A glutamate on a helix of the target, a TorD/DmsD family molecular chaperone from Escherichia coli, stands out at this site: the starting design, a 75-residue minibinder, offers it a run of backbone hydrogen bonds.

Target: MCHMLSCVSPLYLEQGLLLRDFFFAHDGNELIDIVKKLNCQTEQISDYIEYDFNSLFTGPGKLLAAPYASVYLDEDKLLMGNSTLSVRNFMLNYGVGVEENINIPDDHISCEIEFIILLLRKSQEDKQFLSVLRQFCNEHFHLWVPPFIESVMQNARTNEIKKTTFILKCWVENLKTKS

Starting binder: MDREELNRAVRKLERKAKERGRLNEKMERILKALREAPNPRKGLKILKSLEAYAELGRLKITPEYAEQVIEELRE

That glutamate is Glu114. Nearby, the binder's short strand pairs with the target's Gly97, and its third helix rests against the target's Leu118, Arg121 and Lys122. All structures and outcomes here are computed, not measured. Each mutant is built on, and compared with, the best binder so far, called the incumbent.

## Mutant 1: position 52

With proline in place of Ala52, is the binder predicted to hold the target more tightly or more loosely?

Prediction: More tightly, so this becomes the incumbent. In the third helix, alanine packs against the target's Arg121, while proline also reaches Lys122. Its ring plausibly suits the hydrocarbon stems of these long side chains.

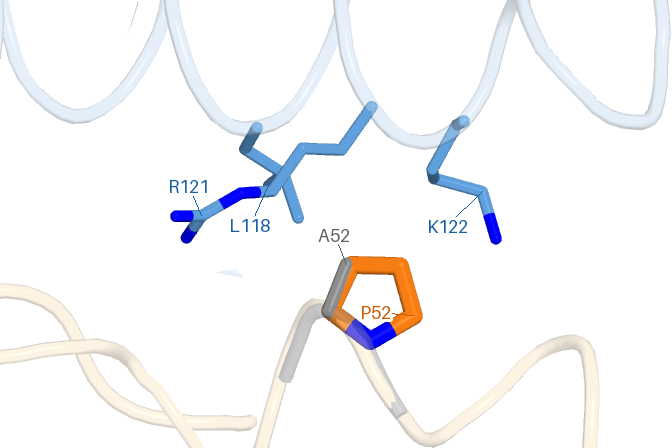
Proline in place of Ala52 near the target's Leu118, Arg121 and Lys122, with the old side chain gray, the new one orange and target residues blue. Only one of the repeated predictions is pictured each time, with dashes for its possible hydrogen bonds; the text counts only contacts that most of the models share.

## Mutant 2: positions 49, 60, 61 and 65

Does a mutant with glutamine in place of Ser49, aspartate in place of Lys60, lysine in place of Ile61 and serine in place of Tyr65 outperform the incumbent?

Prediction: No, it does far worse and sits differently on the target. Position 49 loses its backbone hydrogen bond to the target's Lys122, position 60 its pairing with Gly97, and position 65 its packing on Gly95. Aspartate may be repelled by the target's Glu99, but no mutation can be blamed individually.

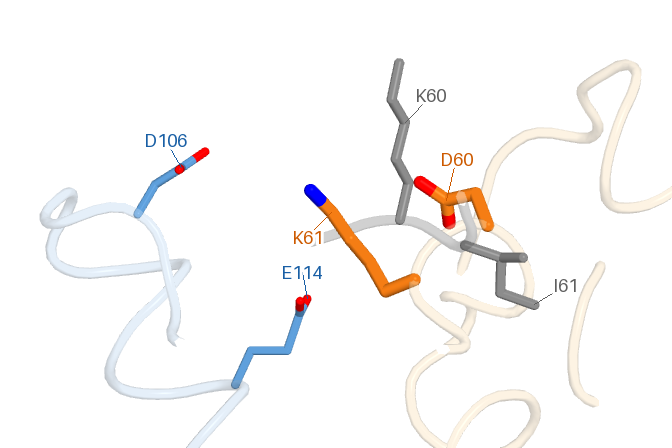
Aspartate in place of Lys60 and lysine in place of Ile61 near the target's Asp106 and Glu114, with the old binder overlaid on the new pose.

## Mutant 3: position 60

What would you anticipate from arginine in place of Lys60?

Prediction: Essentially no change, and the incumbent stays. This strand residue keeps its backbone pairing with the target's Gly97 and adds a salt bridge to Glu99. That bridge may earn little because water competes for both charges.

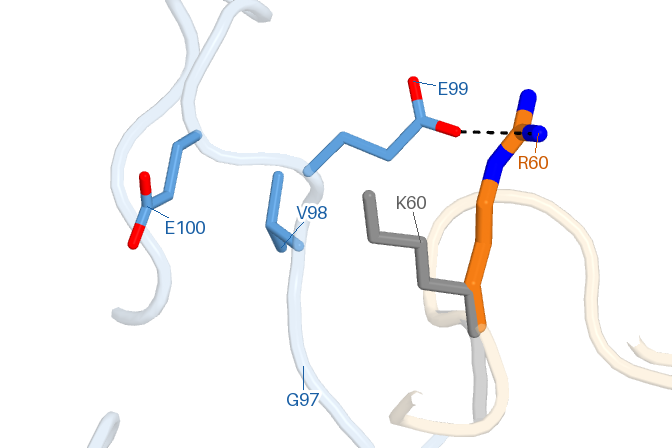
Arginine in place of Lys60 beside the target's Gly97, Val98, Glu99 and Glu100.

## Mutant 4: positions 55, 57, 59 and 60

How is affinity affected by aspartate in place of Glu55, asparagine in place of Gly57, valine in place of Leu59 and arginine in place of Lys60?

Prediction: Computed affinity decreases, and the set is dropped. Valine touches the target's Met91 and Val96 but lacks leucine's packing on Gly97, Val98, Glu114 and Phe115. The binder's Tyr53 also loses its hydrogen bond to the target's Tyr94. An underfilled pocket is a plausible cause, though the valine is not tested alone.

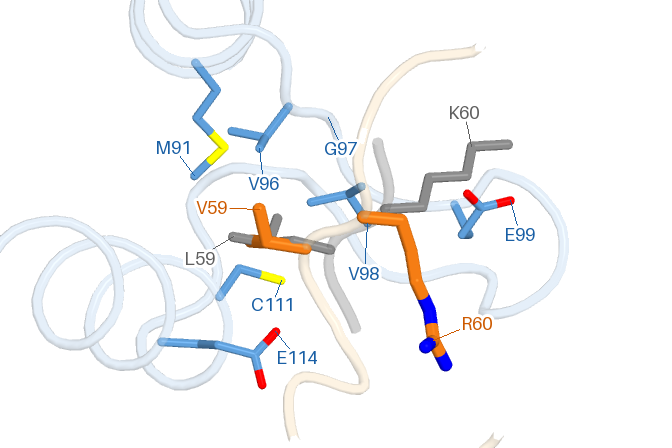
Valine in place of Leu59 and arginine in place of Lys60 near the target's Met91, Val96, Gly97, Glu99 and Glu114.

## Mutant 5: position 55

What happens when the binder carries tyrosine in place of Glu55?

Prediction: Binding probably stays level, so glutamate remains. Tyrosine gives up the salt bridge to the target's Arg121 but still packs there, reaches Leu17 and gains a backbone hydrogen bond to the target's Arg20. The new contacts may offset the lost charge pair.

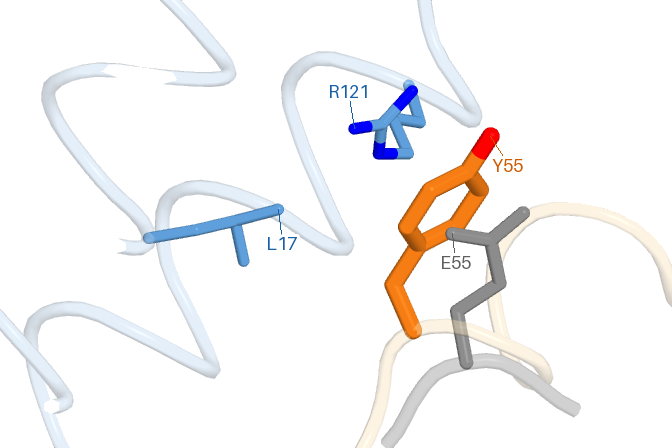
Tyrosine in place of Glu55 beside the target's Leu17 and Arg121.

## Mutant 6: position 53

Does leucine in place of Tyr53 make a tighter or a looser binder?

Prediction: Looser in the model, so tyrosine stays. From the third helix, tyrosine packs on the target's Val96, Leu118 and Lys122 and hydrogen-bonds to the backbone of Tyr94. Leucine keeps only the Leu118 contact, suggesting that the ring's reach, its hydroxyl or both matter.

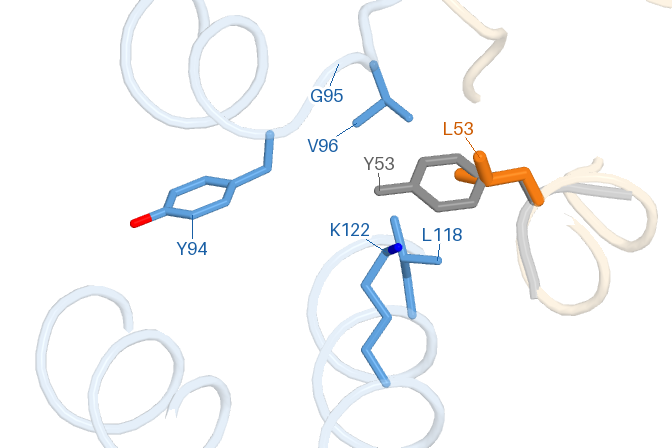
Leucine in place of Tyr53 near the target's Tyr94, Val96, Leu118 and Lys122.

## Mutant 7: position 48

With arginine in place of Lys48, is the target held more tightly or more loosely?

Prediction: Neither; expected binding is about the same, and lysine stays. Lysine forms a salt bridge with the target's Glu125, which arginine only grazes. That charge pair appears to contribute little.

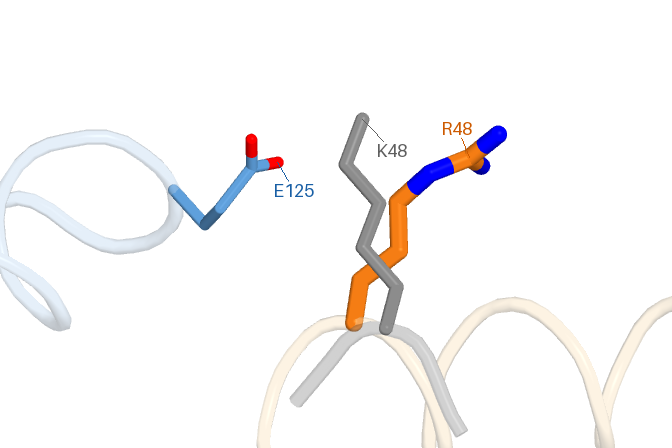
Arginine in place of Lys48 near the target's Glu125.

## Mutant 8: positions 20, 26, 50 and 60

Is the incumbent outperformed by a binder with asparagine in place of Arg20, arginine in place of Lys26, valine in place of Leu50 and arginine in place of Lys60?

Prediction: Yes, and all four mutations are carried forward. Positions 20, 26 and 50, in the binder's helices, have no stable target contact before or after. Arg60 keeps lysine's contacts with the target's Gly97 and Glu99, and was neutral alone. The contacts leave this gain unexplained.

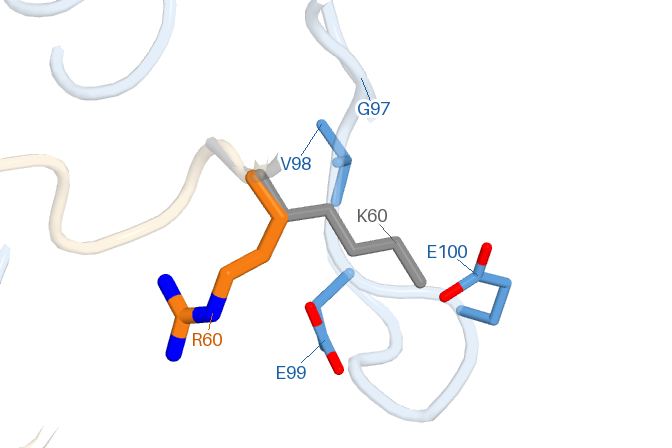
Arginine in place of Lys60 alongside the target's Gly97, Val98, Glu99 and Glu100.

## Mutant 9: position 58

What outcome would you expect from tyrosine in place of Arg58?

Prediction: Much the same as before, so arginine stays. Both loop residues pack on the target's Phe24 and hydrogen-bond through their backbone to Glu114. Tyrosine swaps contact with the target's Cys111 for its Arg20 and Glu114, apparently an even trade.

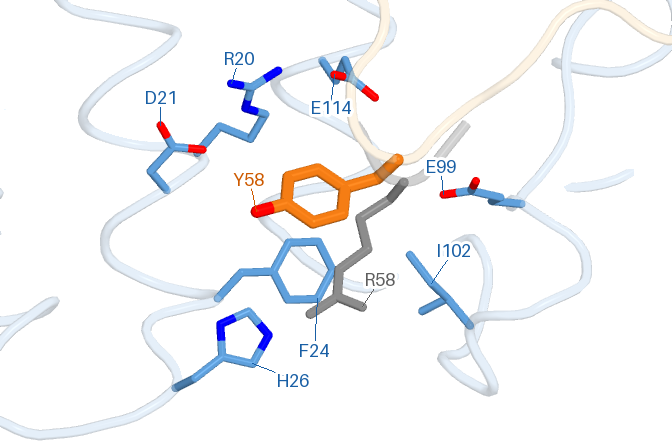
Tyrosine in place of Arg58 near the target's Arg20, Asp21, Phe24 and Glu114.

## Mutant 10: position 57

What is the effect on affinity of asparagine in place of Gly57?

Prediction: None is discernible in the model, and glycine stays. The backbone hydrogen bond to the target's Glu114 survives, and asparagine adds packing on the target's Arg20. Asparagine often tolerates glycine-like backbone angles, which may let the loop keep its shape.

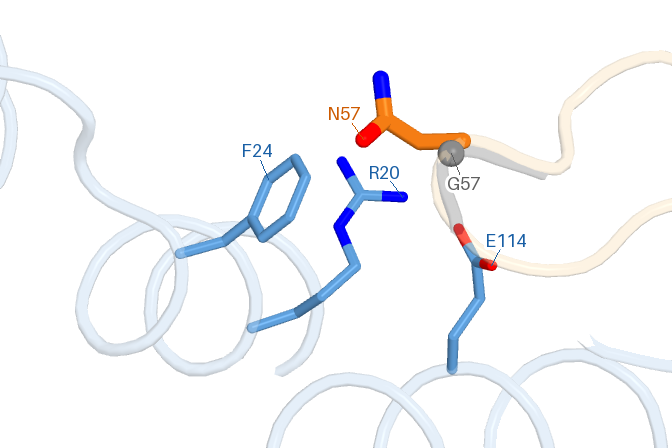
Asparagine in place of Gly57 near the target's Arg20, Phe24 and Glu114.

## Mutant 11: position 56

What happens to binding with glycine in place of Leu56?

Prediction: It probably deteriorates, so leucine is kept. Packing on the target's Glu114 disappears, as does the bond from the binder's Gly57 to that glutamate, though Gly56 gains a backbone hydrogen bond to the target's Arg20. Glycine may leave the loop too flexible to hold its position.

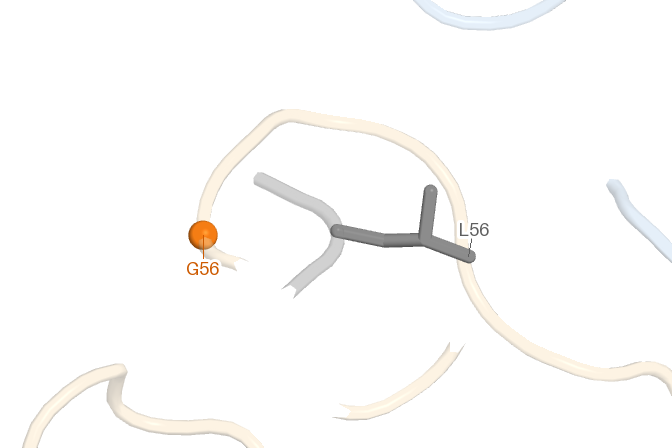
Glycine in place of Leu56, with the old binder overlaid on the new pose and no target residue near enough to draw.

## Mutant 12: position 24

Is a mutant with aspartate in place of Asn24 tighter or looser than the incumbent?

Prediction: Tighter by computation, and it takes over. Neither residue in this binder loop makes lasting contact with the target, so contacts offer no explanation. Aspartate might stabilize the start of the binder's second helix.

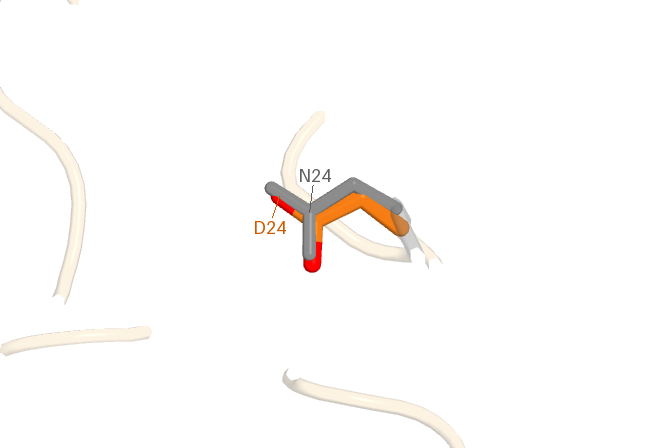
Aspartate in place of Asn24, with no target residue in range.

## Mutant 13: positions 48, 52, 53 and 59

Do leucine in place of Lys48, glutamine in place of Pro52, phenylalanine in place of Tyr53 and aspartate in place of Leu59 tighten or loosen binding?

Prediction: The mutant is expected to bind far more loosely and is discarded. It cannot be placed reliably on the target, so its contacts are unknown. Aspartate would put a negative charge beside the target's Glu114 in a largely hydrophobic pocket, and phenylalanine lacks the hydroxyl that bonds to Tyr94. Either could contribute, as could the other mutations.

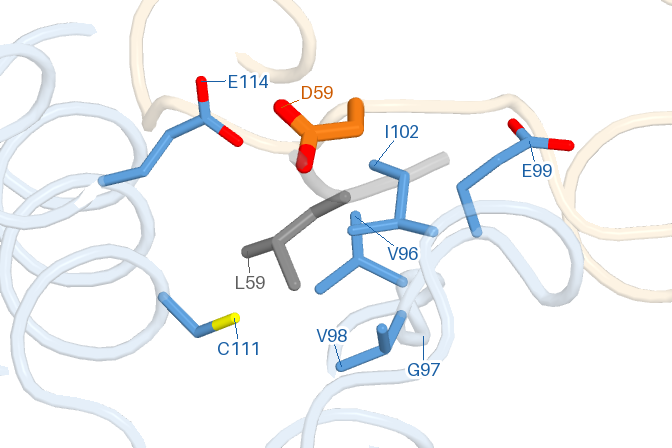
Aspartate in place of Leu59, overlaid on the earlier pose, near the target's Val96, Val98, Cys111 and Glu114.

## Mutant 14: positions 56, 58, 59 and 60

Does a binder with valine in place of Leu56, asparagine in place of Arg58, methionine in place of Leu59 and tyrosine in place of Arg60 beat the incumbent?

Prediction: No, it underperforms and is set aside. Methionine loses leucine's backbone bond to the target's Glu114 and its packing on Gly97, Val98 and Cys111. Salt bridges to the target's Asp21 and Glu99 also go. Asn58 makes new hydrogen bonds, apparently too little to compensate, but the individual effects cannot be separated.

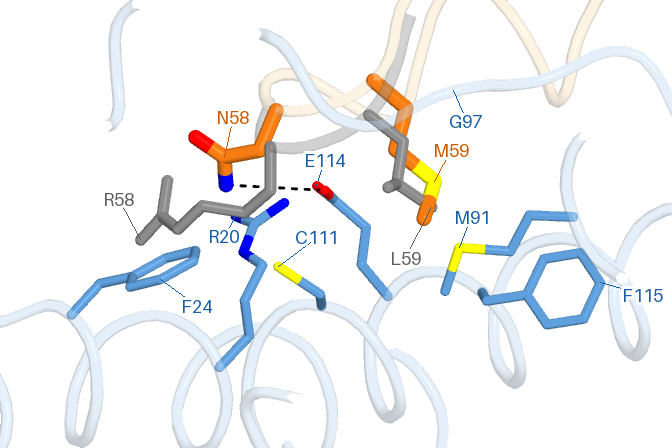
Asparagine in place of Arg58 and methionine in place of Leu59 near the target's Phe24, Met91, Glu114 and Phe115.

## Mutant 15: position 60

What would you anticipate from asparagine in place of Arg60?

Prediction: Essentially no change, so arginine remains. A hydrogen bond replaces the salt bridge to the target's Glu99, while backbone pairing with Gly97 persists. Positive charge seems optional here.

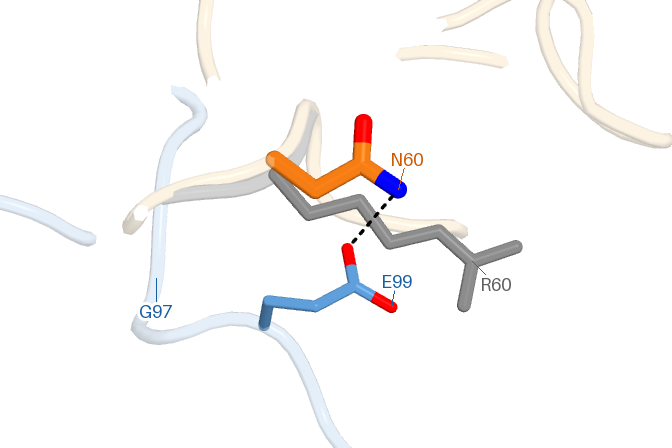
Asparagine in place of Arg60 beside the target's Gly97 and Glu99.

## What this target wants

The best design is mutant 12, with Asn20, Asp24, Arg26, Val50, Pro52 and Arg60. Its interface is confidently modelled, and it is predicted to bind far better than the start.

Its sequence: MDREELNRAVRKLERKAKENGRLDERMERILKALREAPNPRKGLKILKSVEPYAELGRLRITPEYAEQVIEELRE

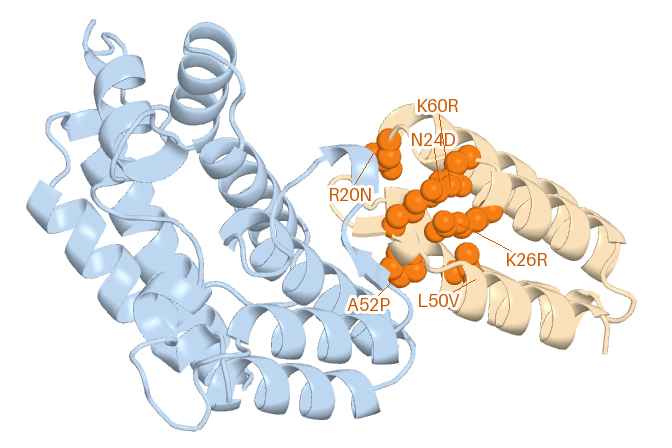
The final complex, with the target pale blue, the binder pale orange and side chains that differ from the start as orange spheres.

The predictions favor a binder loop that presents its backbone at positions 57 to 59 to the target's Glu114, supported by leucine at 56, followed by a strand paired with the target's Gly97. They favor tyrosine at 53, reaching the target's Tyr94 and Val96, and proline at 52, against its Arg121 and Lys122. Leucine at 59 appears to suit the pocket lined by the target's Met91, Val96, Val98 and Phe115, although its replacements are seen only alongside other mutations.

Binder positions 48, 55, 57, 58 and 60 tolerate the single changes tried, and individual salt bridges seem to count for little. The predictions argue against trimming Tyr53 or Leu56 and, less certainly, against shrinking Leu59 or placing acidic side chains at 59 or 60.